Editing a nanobody against a Serratia toxin

Target, a Serratia toxin or one domain of it: MPIYKLSVLADEDIYHIVRYTLQHFGLTQAKRYHEELIKVFELLAQNAGLGAECHWVCQDMRRFQYKKHGIYIIKQGDEVLISRVLHQSMDIEALDFPT

Starting nanobody: EVQLVESGGGVVQPGRSLRLSCAASGFFFIFYAMHWVRQAPGKGLEWIGNILADGTTKYNPSLKSLVTISRDDSTNTLYLQMNSLRAEDTAIYYCARASPGRTSPGYLAYWGKGTLVTVSS

A model of the two together, with the target as the first chain:
């Protein structure tokens, strides 16, 4: 069974995304988007080669775009670490990407 | 920041009941499965049970008749009701949050510091 894990920072990223969605679009949309992100994490766990290489961030890091968010992943043995989930407009150069 | 703070522990006589609380913050409590786990002195971790986002519960079969897990989504609080307490129930009791999208005890990413329950005459 494919496995994904979230970094502490990715978990916080999800919190902020859900809070934003709740504030602007309501609870139904916030629950829906949260569930959609989970399905994407499951897909990435099964297909860690999806997305584009972003070695300028970190060696072996890949970025998968979903709607307005980039999902940053790194394969670690038989599992995938979700390093960050960041809005496409964010300046990523100053951000930490857990590995 | 995910924070889980257990309370309600203390010294209690055998045969009594006790309710533990876990205050959750830093995440949307209503989206996550929550768990209780305990560790008796000198022993390993023992899973007590969980409660899913929809309120469905599952319990360790050895403890099922003695415990009830509930949640109050309006106050972001997880509860553990323990009845007919025995000396062997002396332990540190932890609440834990599952990883996003996970419900099994193998995916407990965040833990509180625990609350001590001592069952003693």
């Amino acid at each position: 069974m494919p496995i994904y894990k979230l970094s502490v920072l990715a978990d916080e990223d999800i919190y902020h995304i859900v809070r934003y969605t709740l504030q602007h679009f309501g609870l139904t949309q916030a629950k829906r988007y949260h569930e959609e992100l989970i399905k994407v994490f499951e897909l990435l766990a099964q297909n860690a080669g999806l997305g584009a290489e972003c070695h300028w961030v970190c060696q072996d890091m890949r970025r998968f775009q979903y709607k307005k968010h980039g999902i940053y992943i790194i394969k670690q043995g038989d599992e995938v670490l979700i390093s960050r989930v960041l809005h496409q407009s964010m300046d990523i150069e100053a951000l930490d990407f857990p590995t | 920041e995910v924070q889980l703070v257990e309370s309600g522990g203390g010294v209690v006589q055998p045969g009594r009941s006790l309710r533990l609380s876990c205050a959750a913050s830093g995440f949307f409590f209503i989206f996550y499965a929550m768990h209780w786990v305990r560790q008796a002195p000198g022993k390993g971790l023992e899973w007590i049970g969980n409660i899913l986002a929809d309120g469905t519960t599952k319990y360790n079969p050895s403890l099922k008749s003695l415990v009830t897990i509930s949640r109050d989504d309006s106050t972001n609080t997880l509860y553990l009701q323990m009845n007919s307490l025995r000396a062997e129930d002396t332990a540190i009791y932890y609440c834990a949050r599952a990883s996003p999208g996970r419900t099994s005890p193998g995916y407990l990413a965040y833990w509180g510091k625990g609350t001590l329950v001592t069952v003693s005459s």

The site combines a helical surface of the toxin, including D11, Y15, V18 and H34, with I3, Y4 and L6 near its N terminus. The nanobody's CDR1 loop lies against the helices, while CDR3 reaches D11 and the N-terminal segment. Numbering is sequential along each chain and follows no antibody scheme.

All structures and outcomes here are computed predictions, untested by experiment. Each variant carries one edit to the binder and is compared with its parent, the best design so far.

1. Q: Y110 in CDR3 rests against target D11. What does Y110D do? A: It is predicted to impair binding severely, and the variant cannot be placed reliably on the toxin. Trading a broad aromatic ring for a negative charge probably both removes packing and repels D11.

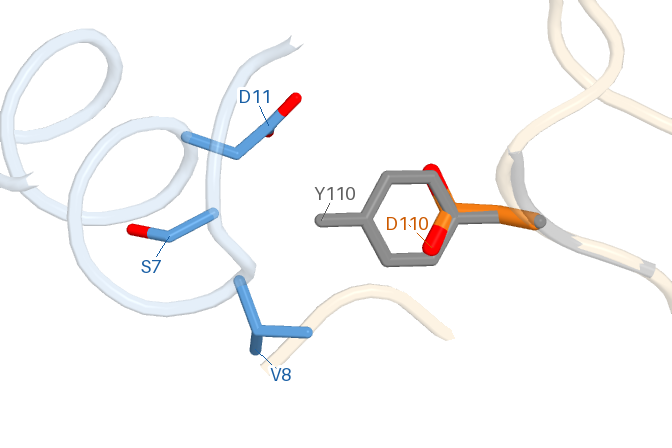
Y110D laid onto the parent's pose, with the old side chain in gray, the new one in orange and target S7, V8 and D11 in blue. These views use one predicted model apiece and draw its polar contacts as dashes; the text counts only contacts that most of the models share.

2. Q: R97 in CDR3 forms a salt bridge with target D11. How does R97H fare? A: Predicted binding is greatly impaired, and no dependable pose emerges. Histidine is shorter than arginine and mostly uncharged at neutral pH, so it is probably a poor partner for the carboxylate.

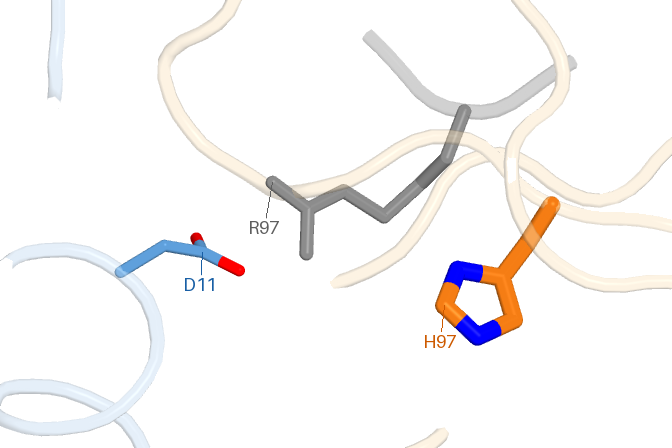
R97H beside target D11.

3. Q: Y107 in CDR3 lies against target I3. What follows from Y107R? A: The edit is predicted to impair binding. R107 forms a salt bridge with target E79 and binder P100 gains contact with target I38, but the I3 contact goes, as does that of binder R102 with target Y4. The new charge pair apparently cannot repay the lost packing along the N-terminal segment.

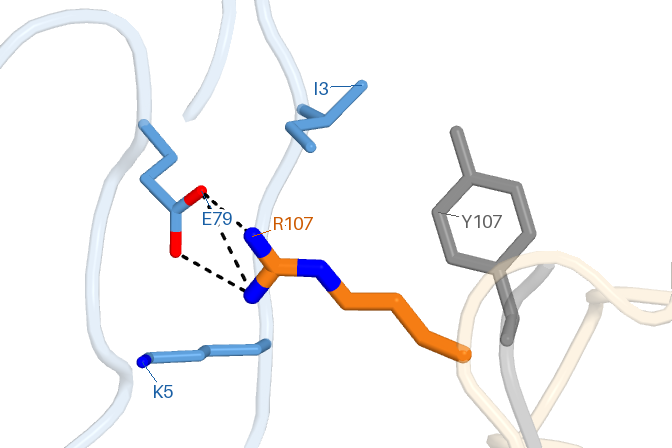
Y107R with target I3, K5 and E79.

4. Q: F29 in CDR1 has no consistent contact with the toxin. What is the effect of F29I? A: It is predicted to improve binding, and this variant becomes the parent. I29 makes no lasting contact either, so the contacts do not explain the gain. The smaller, branched side chain may help CDR1 settle into a suitable shape.

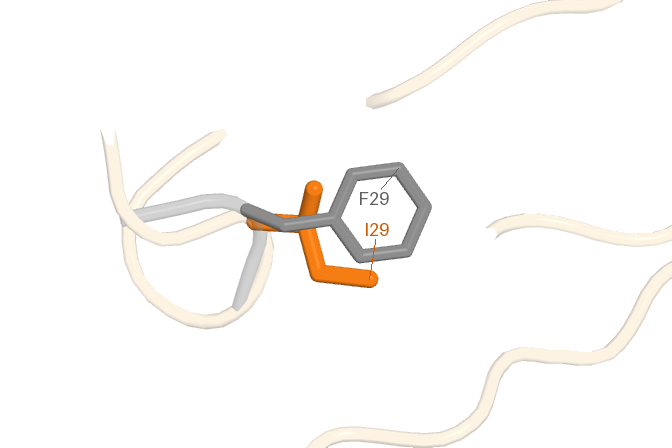
F29I, with no target residue near enough to draw.

5. Q: S99 in CDR3 also lacks a regular partner on the target. What happens with S99Y? A: Binding is predicted to be impaired. The tyrosine does reach target K5, but fitting a large ring here may disturb the neighbouring loop residues at a cost greater than the contact is worth.

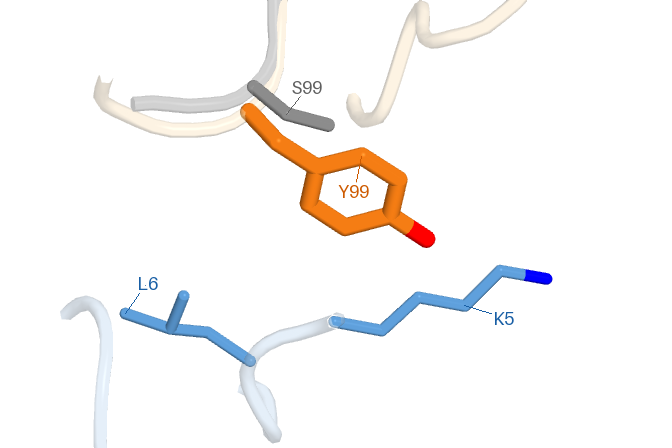
S99Y near target K5 and L6.

6. Q: R102 in CDR3 leans on target Y4. How does R102M compare with the parent? A: The edit is predicted to improve binding, so the new parent carries both F29I and R102M. M102 meets the same tyrosine. Methionine keeps a long, flexible chain while shedding the charge, which suggests that Y4 is best served by nonpolar contact.

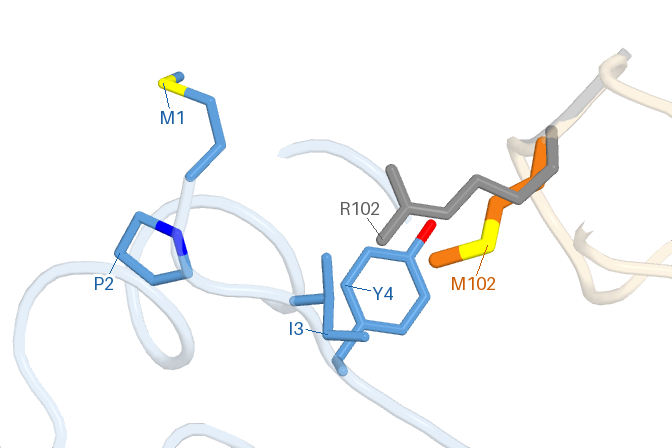
R102M with target M1, P2, I3 and Y4.

7. Q: F27 in CDR1 only grazes target Y15. What does F27I do? A: It is predicted to impair binding sharply. I27 brushes target D11 and Y15, a difference too small to account for the loss. The phenylalanine ring may support the conformation of CDR1 from within the binder.

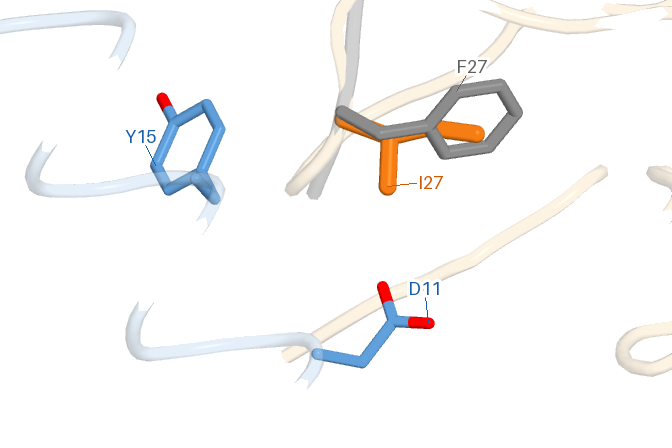
F27I near target D11 and Y15.

8. Q: F28 in CDR1 sits against Y15, V18, R19 and L22 along one target helix. What comes of F28L? A: Modelled binding is heavily impaired. L28 retains only the Y15 contact. Leucine is still hydrophobic, but it seems to lack the reach and flat surface needed to span successive turns of the helix.

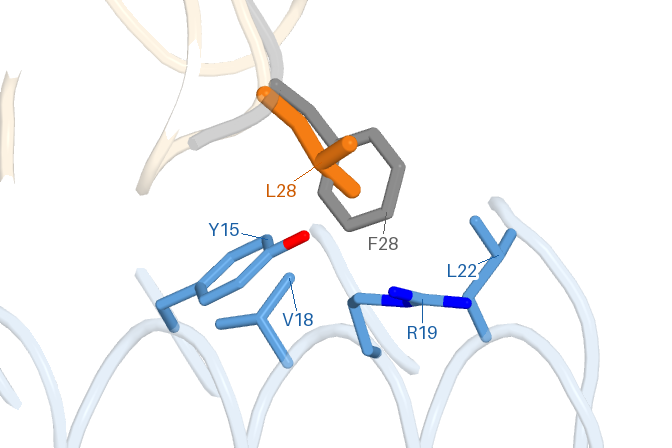
F28L with target Y15, V18, R19 and L22.

9. Q: P100 in CDR3 makes a backbone hydrogen bond to target Y4 and touches target L6. How does P100A fare? A: Predicted binding is essentially unchanged, and the parent keeps its proline. A100 loses the L6 contact but preserves the backbone bond. A small nonpolar side chain appears to be sufficient here, even without proline's ring.

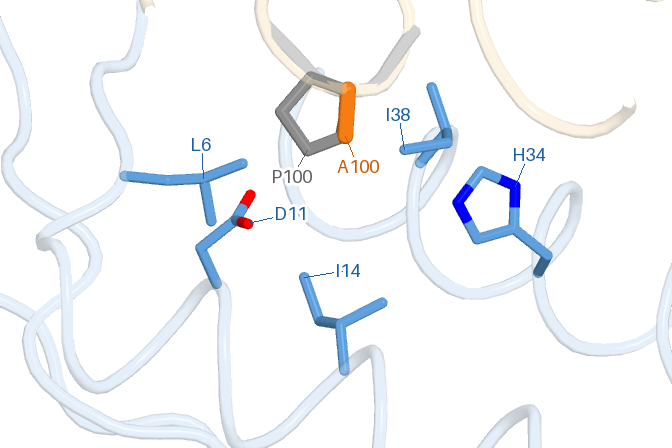
P100A among target L6, D11, I14, H34 and I38.

10. Q: M102 in CDR3 lies against target Y4. What is the effect of M102S? A: The edit is predicted to impair binding greatly. S102 has no persistent target contact, although binder P100 picks up target I38. Serine is probably too short to cover the ring that both arginine and methionine reach, so merely removing the charge is not enough.

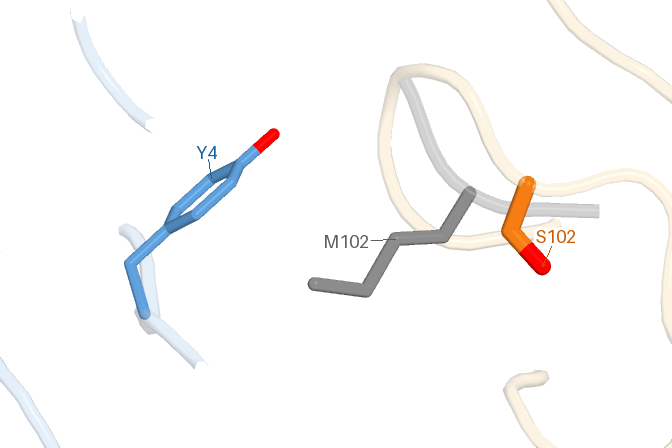
M102S beside target Y4.

11. Q: With Y110 of CDR3 resting on target D11, what does Y110H do? A: Predicted binding is strongly impaired. H110 forms a hydrogen bond to D11, yet that bond apparently cannot replace the packing of the larger tyrosine ring. A plausible new polar contact need not make a better interface.

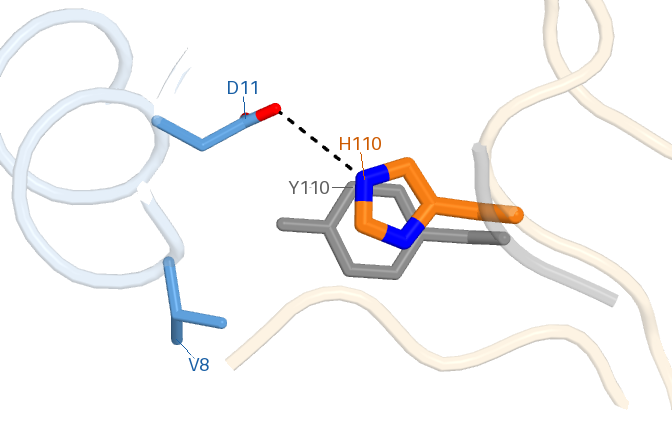
Y110H with target V8 and D11.

12. Q: P100 in CDR3 touches target L6 and bonds through its backbone to target Y4. What follows from P100K? A: It is predicted to impair binding severely, leaving the binder's placement uncertain. In the parent's pose, a long, charged lysine would probably crowd a largely hydrophobic patch that includes target L6, I14 and I38.

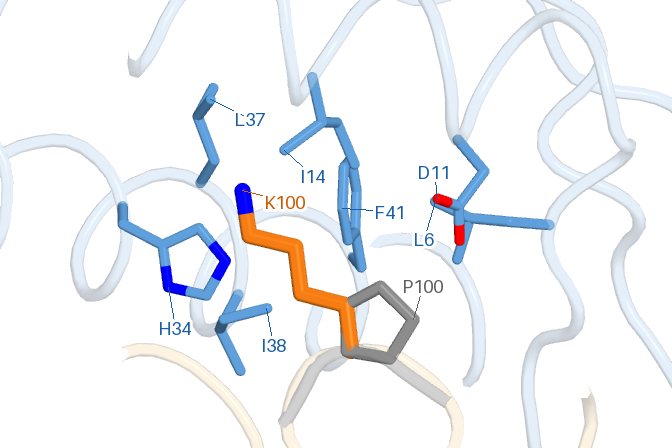
P100K laid onto the parent's pose, among target L6, D11, I14, H34, L37, I38 and F41.

13. Q: F31 in CDR1 nestles among target V18, A30, K31 and H34. How does F31Y compare? A: Binding is predicted to be badly impaired, and the modelled complex is too uncertain to assign contacts. Tyrosine adds only a hydroxyl, so the likely cause is a snug site that offers this group too little room or no hydrogen-bond partner.

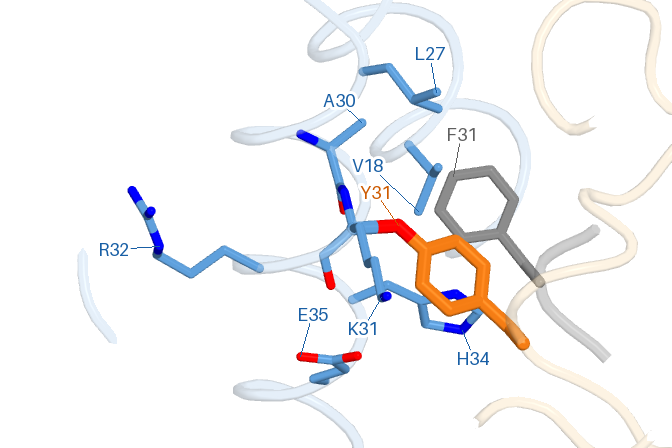
F31Y with nearby target residues, including V18, L27, A30, K31 and H34.

14. Q: R97 in CDR3 pairs its charge with target D11. What happens with R97K? A: This edit is predicted to impair binding by a wide margin. K97 keeps the salt bridge, binder Y32 gains packing and a hydrogen bond with target H34, and binder Y110 gains a hydrogen bond to D11. These contacts leave the loss unexplained. Arginine's flat guanidinium group may set a geometry that lysine cannot reproduce.

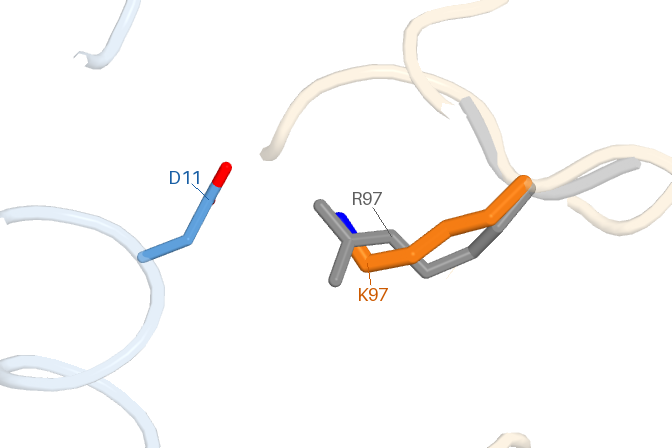
R97K beside target D11.

15. Q: P100 in CDR3 meets the target strand at Y4 and L6. What does P100S do? A: Modelled binding is greatly impaired. S100 keeps both the backbone bond to Y4 and the L6 contact, so the contacts offer no explanation. Given that alanine is tolerated, the cost may lie in placing a polar hydroxyl in mostly nonpolar surroundings.

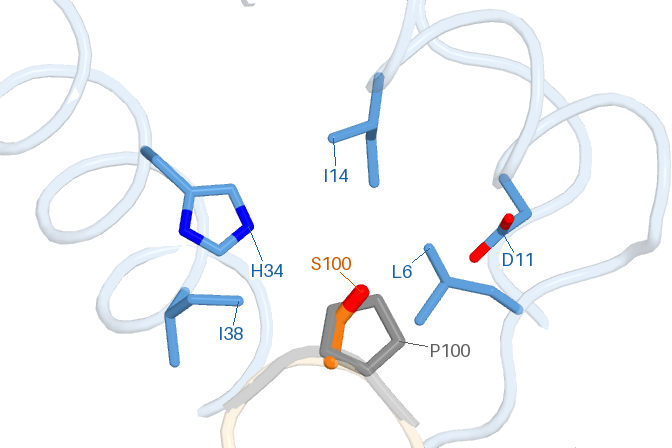
P100S among target L6, D11, I14, H34 and I38.

16. Q: L108 in CDR3 makes no sustained contact with the toxin. What comes of L108F? A: It is predicted to impair binding severely, and no trustworthy pose is found. With no direct contact to lose, the cause is unclear. A bulkier ring might shift CDR3 and displace the residues that do meet the target.

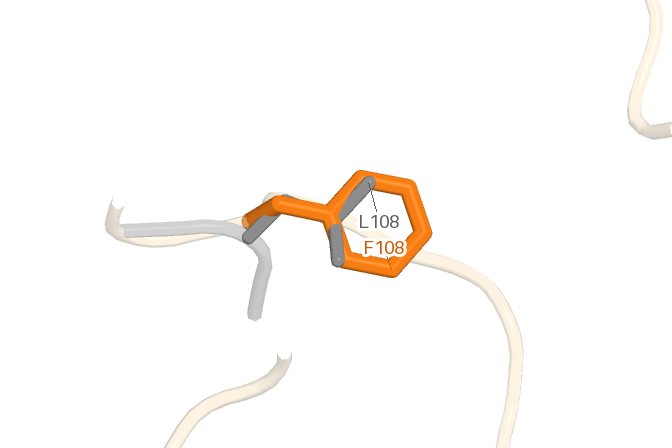
L108F, with no target residue near enough to draw.

17. Q: Y110 in CDR3 sets its side chain against target D11. How does Y110M fare? A: Predicted binding is sharply impaired. M110 holds no steady contact with the toxin. Together with the aspartate and histidine variants, this suggests that the position depends on a large aromatic side chain, which a flexible nonpolar one cannot imitate.

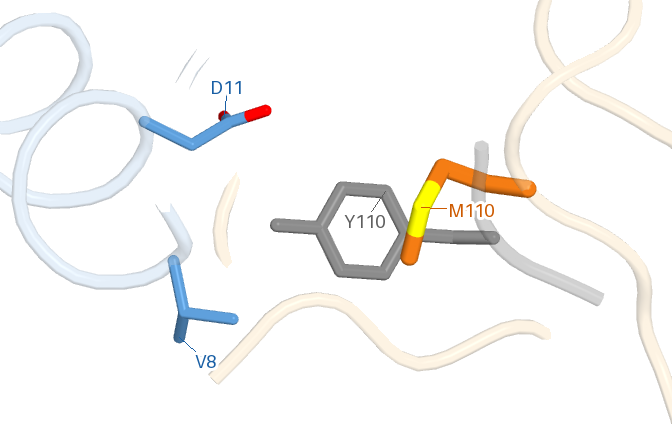
Y110M with target V8 and D11.

18. Q: R97 in CDR3 is the salt-bridge partner of target D11. What is the effect of R97Y? A: The edit is predicted to impair binding heavily, with no reliable arrangement of the complex. Tyrosine cannot form the salt bridge. Since histidine and lysine also fall far short, both the charge and the shape of arginine seem to matter.

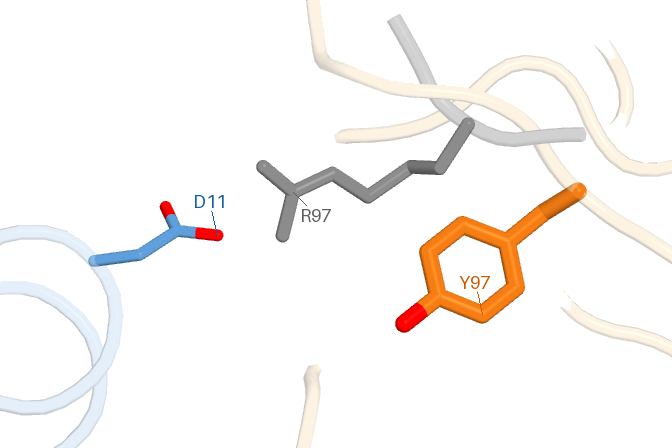
R97Y beside target D11.

The best design overall carries F29I and R102M. Together they are predicted to improve binding greatly over the starting nanobody, and the interface is modelled with confidence.

Final nanobody: EVQLVESGGGVVQPGRSLRLSCAASGFFIIFYAMHWVRQAPGKGLEWIGNILADGTTKYNPSLKSLVTISRDDSTNTLYLQMNSLRAEDTAIYYCARASPGMTSPGYLAYWGKGTLVTVSS

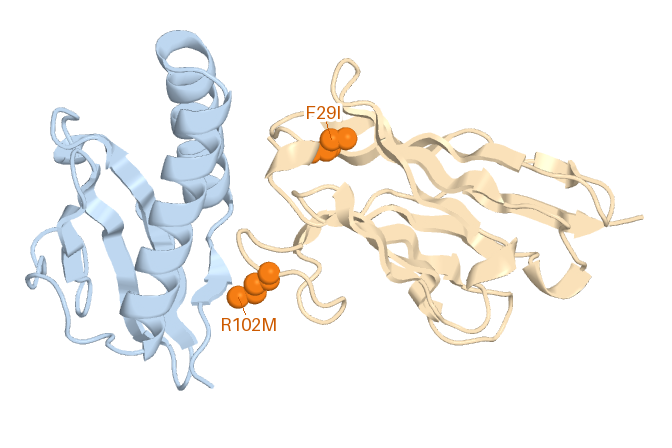
The whole final complex, with the target in pale blue, the binder in pale orange and the side chains from F29I and R102M as orange spheres.

Against this toxin, the predictions favor phenylalanines at binder positions 28 and 31 to cover the helices, and arginine at 97 with tyrosine at 110 to meet target D11. Along the N-terminal segment, they favor proline or alanine at binder position 100, with its backbone bonded to target Y4, a long nonpolar methionine at 102 against that same residue, and tyrosine at 107 against target I3. Binder positions with little or no direct contact also count, with F27, I29, S99 and L108 preferred over the alternatives tried.

The predictions argue against smaller side chains at 28 or 110, a short one at 102, polar or charged ones at 100, a hydroxyl at 31, added bulk at 99 or 108, and even lysine in place of R97. They also favor keeping the existing aromatic packing over trading it for a new salt bridge or hydrogen bond.